User: The target is a phage tail fiber protein from Elioraea sp., and the binder is a 64-residue minibinder.
Target sequence: MASNLTTAGATFAMAALAGTYWLGLGTGQNPAGLVGEASTSGTGYARVPVIVTPSGPVGTNDSAATFTGFTVTQGAFTHGGLFTAQTGGECRWVGSLNAAVNIQAGVPITIQPGDLDVEVEVTA
Starting binder sequence: MSEKTKKIYEKIADILTKAFIKYGASRKLNPNIDMSAKAFTIKLDTDKLSDKTIKELNELMAEA

Computed backbone of the complex, before any changes:
Amino acid sequence: MASNLTTAGATFAMAALAGTYWLGLGTGQNPAGLVGEASTSGTGYARVPVIVTPSGPVGTNDSAATFTGFTVTQGAFTHGGLFTAQTGGECRWVGSLNAAVNIQAGVPITIQPGDLDVEVEVTA
Amino acid sequence: MSEKTKKIYEKIADILTKAFIKYGASRKLNPNIDMSAKAFTIKLDTDKLSDKTIKELNELMAEA
């Protein structure tokens, strides 16, 4: 017999996690978070704000998250991380992107509303 | 929001952050779905959490 959260508990959990985060792009993940994050010095890359809005046990981005201003091509990035700050901070979510993104000078990257989901899942 | 409630939320978020980093799984999309519609999906199955962690979360939620 195992204890678990109820659906109301999972909803409460997401409400505690919801808020403003900063999306970063990397090449991997480990227990500390995002690995191989794109270089910021003189490149035009910076983490971008994402608001994680709760709907029950699911958090999603209600507005677009857009990387603009790249001046240096850095190639393909396979992982995303949501951080508590634009620089430093704590990585609260990390995982593989459904498709790799390319950082190319002069080419923006946009994550559309609803494309970013995090969930506290209670199974029966 | 009171300072007490805010601190409780922070403790819950800290526990869940560690759980998401350790146990979170990126959901693979159906190959028939437009990949541009979902960029980043992570689920935490709460069955992965220890009984101690669940108890701690439930106690914090009750205090809030």
């Amino acid at each position: 017999m195992a204890s678990n959260l109820t659906t109301a508990g999972a909803t409460f959990a997401m409400a505690a996690l919801a808020g403003t985060y900063w999306l970063g792009l990397g090449t991997g993940q480990n227990p500390a978070g995002l690995v191989g994050e794109a270089s910021t010095s003189g490149t035009g890359y910076a983490r971008v704000p994402v608001i994680v809005t709760p709907s029950g046990p699911v958090g999603t981005n209600d507005s677009a998250a857009t990387f603009t201003g790249f001046t240096v091509t850095q190639g393909a990035f396979t992982h995303g991380g949501l951080f508590t700050a634009q620089t430093g901070g704590e990585c609260r979510w990390v995982g593989s992107l459904n498709a790799a993104v390319n950082i190319q000078a002069g080419v923006p990257i946009t994550i559309q509303p609803g494309d970013l989901d995090v969930e506290v899942e209670v199974t029966a | 929001m009171s300072e007490k409630t805010k601190k409780i939320y922070e403790k819950i978020a800290d526990i869940l952050t560690k759980a998401f980093i350790k146990y979170g799984a990126s959901r693979k999309l159906n190959p028939n779905i437009d990949m541009s519609a979902k960029a980043f999906t992570i689920k935490l199955d709460t069955d992965k959490l220890s009984d101690k962690t669940i108890k701690e979360l439930n106690e914090l939620m009750a205090e809030a």
Both the structures and the verdicts on binding come from computer models of the two proteins together, not from measurements. The first design carries one mutation, F40Y. How does it fare?

Advisor: It is a much poorer predicted binder than the start, so the start remains the running best. F40 sits in the binder's first strand, where its ring packs against the target's G80, L82, V94, G95, L97 and L116, while its backbone hydrogen-bonds with D115 and D117. With tyrosine, the model no longer places residue 40 confidently. A likely reason is that tyrosine brings a polar hydroxyl into a largely greasy pocket.

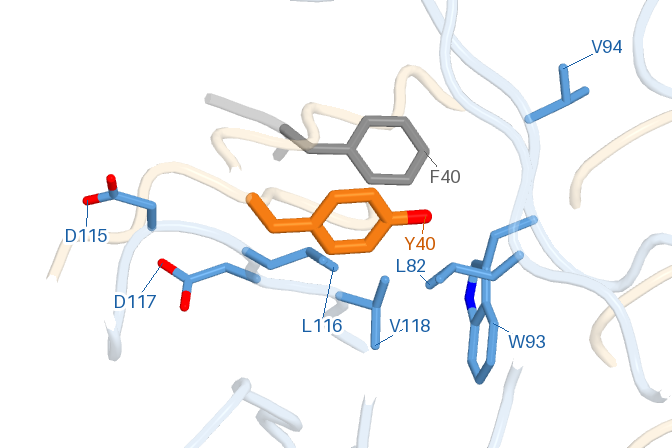
F40Y, with the old side chain in gray, the new one in orange and the target's L82, W93, V94, D115, L116, D117 and V118 in blue. These views use one predicted model apiece and draw its polar contacts as dashes; a bond that most other predictions lack is treated as absent in the text.

User: The next design pairs F40Y with M61Y. What happens with both?

Advisor: Again the prediction is much poorer, and the start stays in place. M61 lies on the binder's second helix, its flexible side chain resting on the target's G9, F12 and A13. Neither new tyrosine gets a confident position. Since F40Y does as badly alone, this pair says little about M61Y itself.

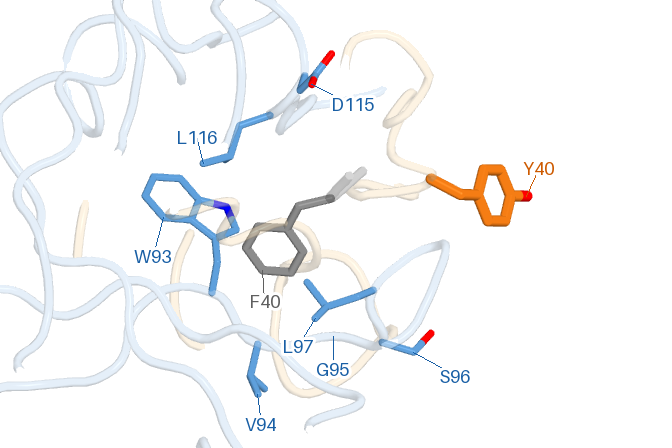
F40Y from the paired design, beside the target's W93, V94, G95, S96, L97, D115 and L116.

User: Now three mutations together: D14S, I21Y and A37E. Is that a better predicted binder?

Advisor: No, a much poorer one, and the start is kept. On helix 1, D14 forms a salt bridge with the target's R92, though it also sits near the like-charged E90. I21, on the same helix, packs against P31, C91, W93 and V94. A37 is in a loop, just grazing D115. All three replacements are modelled without confidence. Serine cannot keep the salt bridge, and the new glutamate would bring negative charge near D115, but the design cannot show which mutation does the harm.

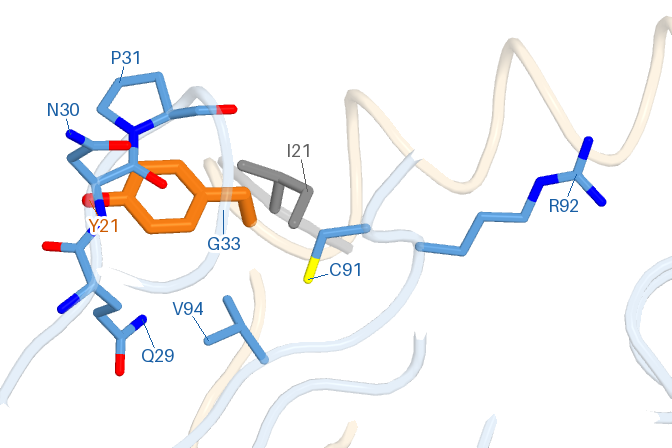
I21Y, with the target's Q29, N30, P31, G33, C91, R92 and V94.

User: What about L44I, which only changes the shape of a greasy side chain?

Advisor: Despite its modesty, it makes a much poorer predicted binder, and the start is still the running best. L44 is in strand 1, where its backbone pairs with the target's E119 and E121. No side-chain contact with the target is listed for it, and I44 has no confident placement. The contacts don't explain why so small a change costs so much.

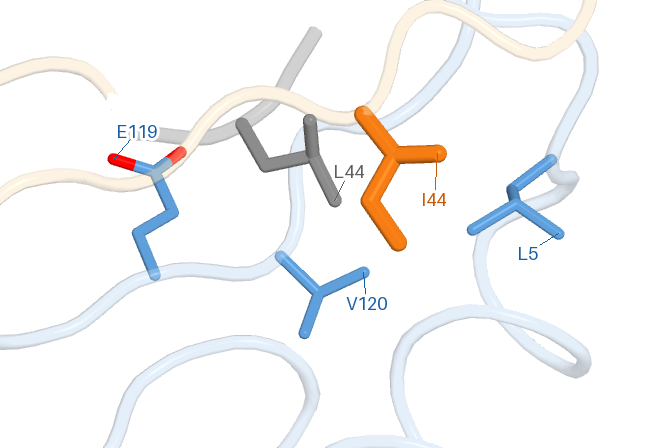
L44I, with the target's L5, E119 and V120.

User: Next is A39G, in the loop just before that strand.

Advisor: This is a better predicted binder, and it becomes the running best. A39 packs on the target's I111 and makes backbone hydrogen bonds with N98 and D115. G39 keeps the backbone link to N98 but loses the other two contacts. Neighboring K38 also gives up contacts with N98, G114 and D115, while T41 gains packing on D117 and I42 on G95. Counting contacts doesn't account for the gain; glycine's extra flexibility may let the loop settle more favorably.

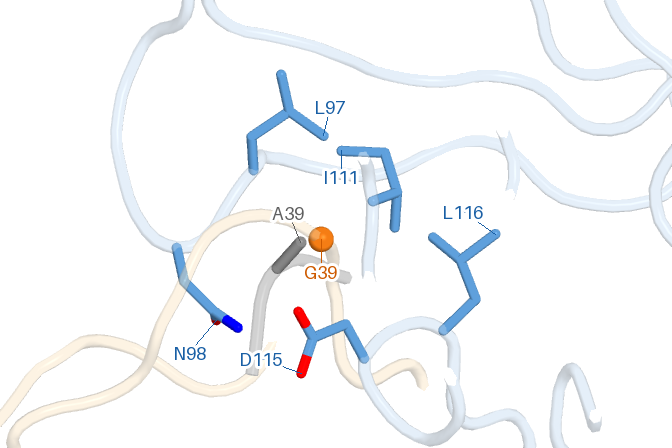
A39G, with the target's L97, N98, I111, D115 and L116.

User: With G39 in place, take I21T, L29M and I54K together.

Advisor: The trio is a much poorer predicted binder than the running best, so G39 goes forward without it. In the running best, I21 touches the target's P31, C91, R92, W93 and V94. L29, in a loop, packs on N98, and I54, on helix 2, packs on S3, N4 and L5. None of the new side chains is confidently placed. Threonine is smaller and more polar than isoleucine, and lysine adds a charge where I54 was greasy, so either could hurt; the design doesn't separate them.

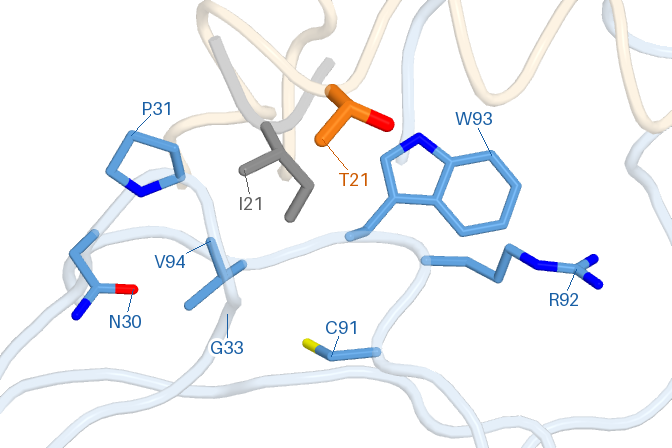
I21T, with the target's N30, P31, G33, C91, R92, W93 and V94.

User: And T17E alone, on helix 1?

Advisor: Much poorer by prediction, so it is dropped. T17 packs on the target's E90 and R92 and hydrogen-bonds to R92. Glutamate might seem a good partner for R92, but the model finds no confident position for it. The likely trouble is E90, which would face a second negative charge.

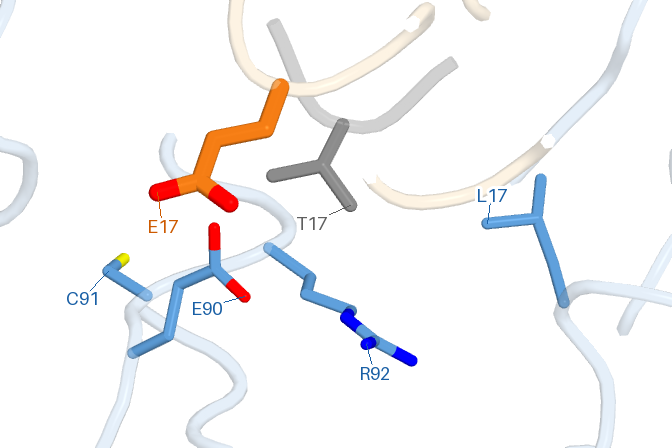
T17E, with the target's L17, E90, C91 and R92.

User: Does position 21 accept a large aromatic, as in I21W?

Advisor: The prediction says no: this single mutation gives a much poorer binder, and I21 stays. The isoleucine already touches P31, C91, R92, W93 and V94 of the target. Tryptophan is far bulkier and is not confidently placed, which suggests there is too little room for it here.

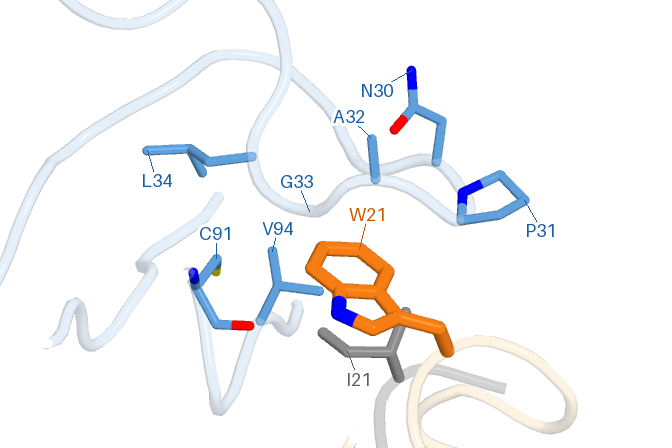
I21W, with the target's N30, P31, A32, G33, L34, C91 and V94.

User: The next three look conservative: I12L, S36N and D51E.

Advisor: Even so, together they make a much poorer predicted binder, and none is carried forward. On helix 1, L12 packs on the target's F12 and A16 just as I12 does. In a loop, N36 stays at the edge of N98, as S36 does. On helix 2, D51 packs on A2, whereas E51 only grazes S3. That small shift hardly explains so large a drop, and the mutations can't be told apart.

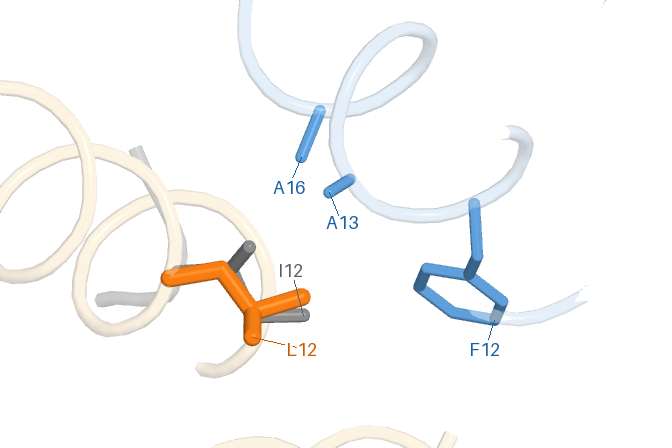
I12L, with the target's F12, A13 and A16.

User: What about L16F, L29M and T46D?

Advisor: This combination is also a much poorer predicted binder, leaving the running best unchanged. L16, on helix 1, packs on the target's A13 and L17. L29 packs on N98. T46, in the loop after strand 1, hydrogen-bonds to N4 and to the backbone of E121. All three new side chains lack a confident placement. Aspartate at 46 would add negative charge close to E121, a plausible problem, though the blame can't be assigned.

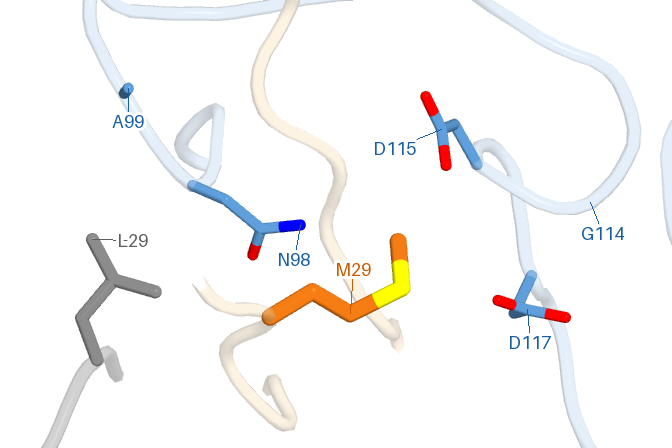
L29M, with the target's N98, A99, G114, D115 and D117.

User: Now A13W, again on helix 1.

Advisor: It is a much poorer predicted binder, so A13 is kept. The small alanine sits at the margin of the target's A16, L17 and R92. Tryptophan has no confident position there, probably because so large a side chain doesn't fit between the two proteins.

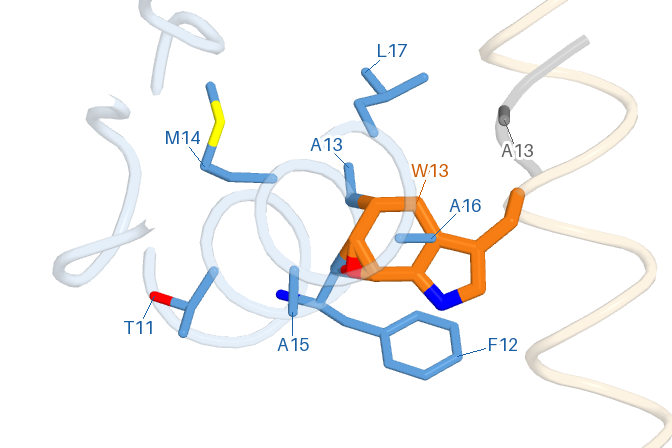
A13W, with the target's T11, F12, A13, M14, A15, A16 and L17.

User: The next design has T17A and L29P.

Advisor: The pair is a better predicted binder and replaces the running best. A17 still packs on the target's R92 but gives up the hydrogen bond to it and the contact with E90. P29 keeps its predecessor's packing on N98. Elsewhere, A13 now packs on L17, while I54 loses S3. The contacts show no clear source for the gain, and it belongs to the pair, not to either mutation alone.

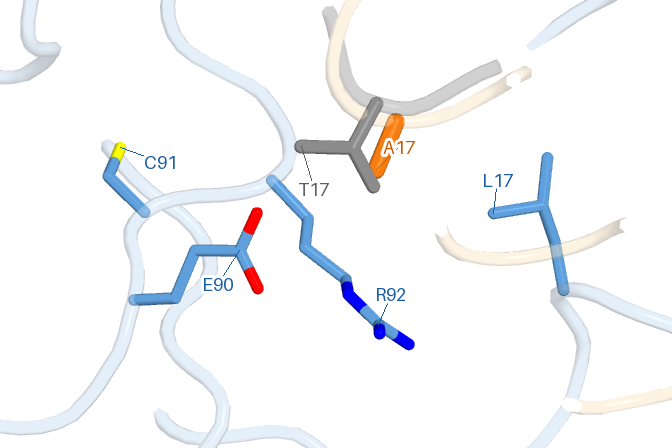
T17A, with the target's L17, E90, C91 and R92.

User: On that new background, how do I21L, I42V and D47S do?

Advisor: They give a poorer predicted binder, though the drop is smaller than most so far; the running best stands. L21 keeps every contact of I21 except R92. In strand 1, V42 retains the backbone bonds to the target's D117 and E119 but loses packing on W93, V94 and G95, as might be expected of a shorter side chain. In the next loop, S47 no longer hydrogen-bonds to N4 and T123. New contacts from D45 to T123, and from D51 and I54 to S3, don't make up for this. The three effects remain tangled.

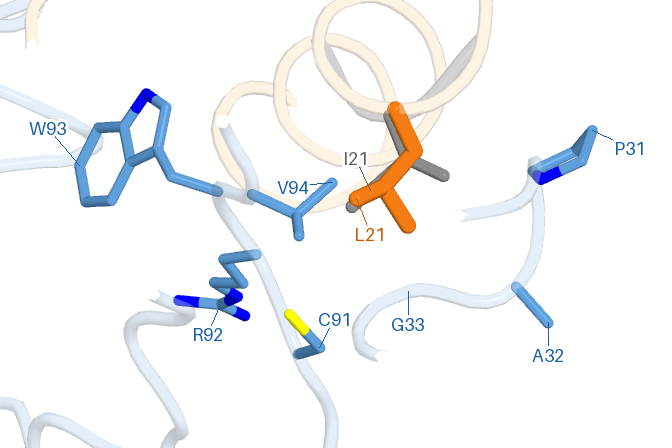
I21L, with the target's P31, A32, G33, C91, R92, W93 and V94.

User: Then Y9K, L16M and D45K, which add two lysines.

Advisor: Together they make a better predicted binder, and all three are carried forward. On helix 1, K9 still packs on the target's F12 but loses A16, while M16 keeps A13 and L17 and adds V120. At the end of strand 1, D45 only grazes E121 and T123; K45 packs on both. I12 also gains A13, and T46 gains L5 and V122, against a lost hydrogen bond from D47 to N4. Swapping a negative charge for a positive one beside E121 is a plausible help, but the mutations aren't tested separately.

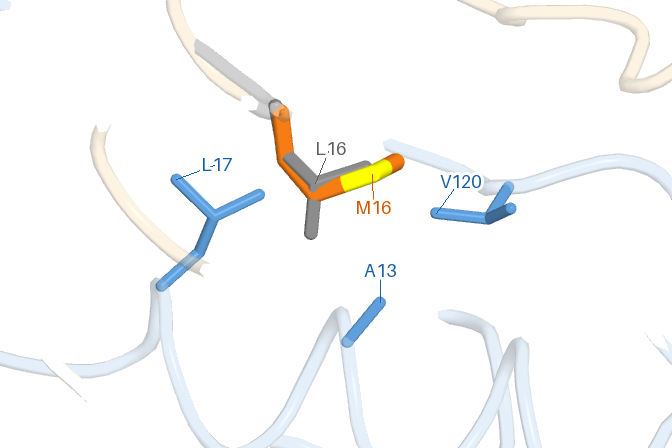
L16M, with the target's A13, L17 and V120.

User: Would an acid work at position 21, as in I21D?

Advisor: It is a poorer predicted binder, and I21 is retained. Where isoleucine packs on P31, C91, R92, W93 and V94, aspartate only brushes the first three and loses W93 and V94. A short, charged side chain is a weak substitute in so greasy a spot, even with R92 nearby.

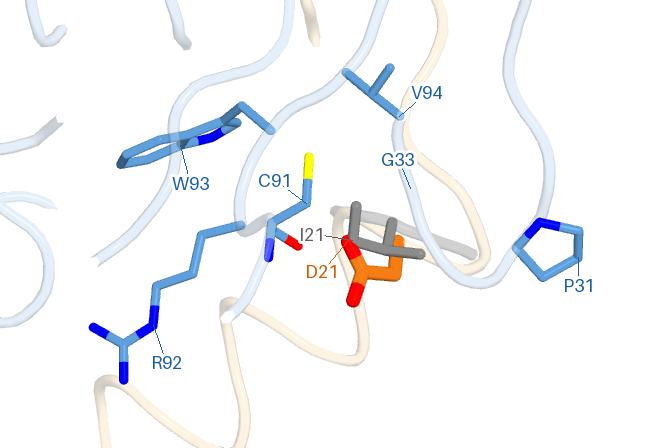
I21D, with the target's P31, G33, C91, R92, W93 and V94.

User: And K43V, in strand 1?

Advisor: It is about as good a predicted binder as the running best, so it isn't adopted. K43 lies at the edge of the target's E119 and E121, and V43 packs on E121. The lost positive charge may be offset by the binder's R27, which gains salt bridges with both glutamates, while S26 loses its packing on G95.

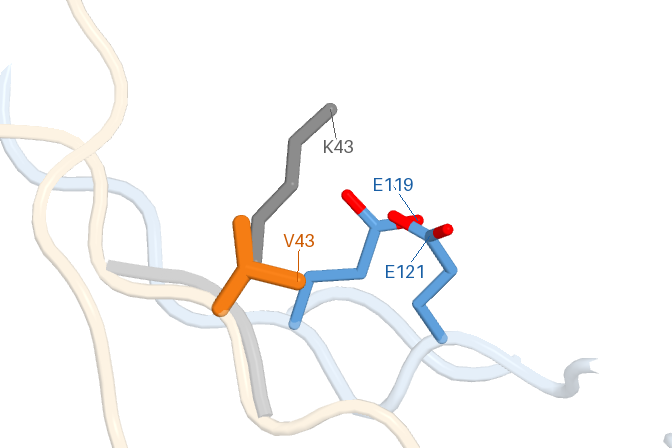
K43V, with the target's E119 and E121.

User: Which design comes out on top, and what does this target want from a binder?

Advisor: The best is the one with A39G, T17A, L29P, Y9K, L16M and D45K, predicted to be a far better binder than the start.
Best binder sequence: MSEKTKKIKEKIADIMAKAFIKYGASRKPNPNIDMSAKGFTIKLKTDKLSDKTIKELNELMAEA

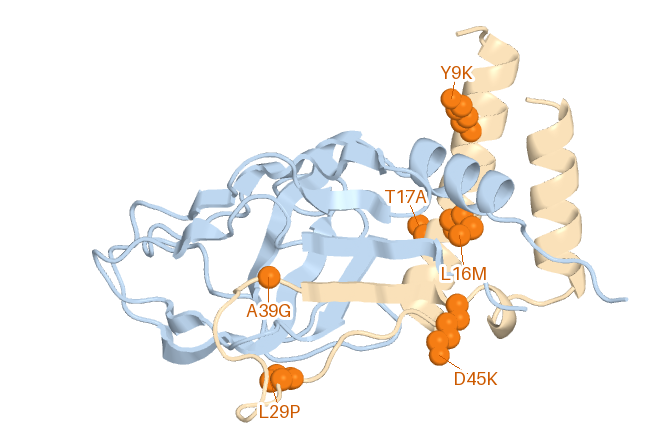
The whole complex, target in pale blue and binder in pale orange, with side chains that differ from the start as orange spheres.

The predictions favor a greasy helix 1 against the target's own helix: I12, M16 and F20 cover F12, A13, A16 and L17, with F20 also reaching W93. I21 is the firmest lesson there. Tryptophan and aspartate each fail alone, and tyrosine, threonine and leucine appear only in poorer combinations, so isoleucine is best kept. Position 13 should stay small. Position 17 accepts alanine, at least alongside L29P, but not glutamate near E90.

In strand 1, F40 wants a purely greasy aromatic ring, L44 is best left as leucine, and I42 appears worth keeping for its packing on W93 and V94. Glycine suits position 39. Next to the acidic E119 and E121, lysine at 45 belongs to a winning set, whereas position 43 tolerates either lysine or valine. On helix 2, I54, L57 and M61 offer greasy contacts to L5, F12 and their neighbors, though no design tests them alone.

What to avoid, then, is extra negative charge near the target's acids, bulk at positions 13 and 21, and polar groups in the greasy pockets.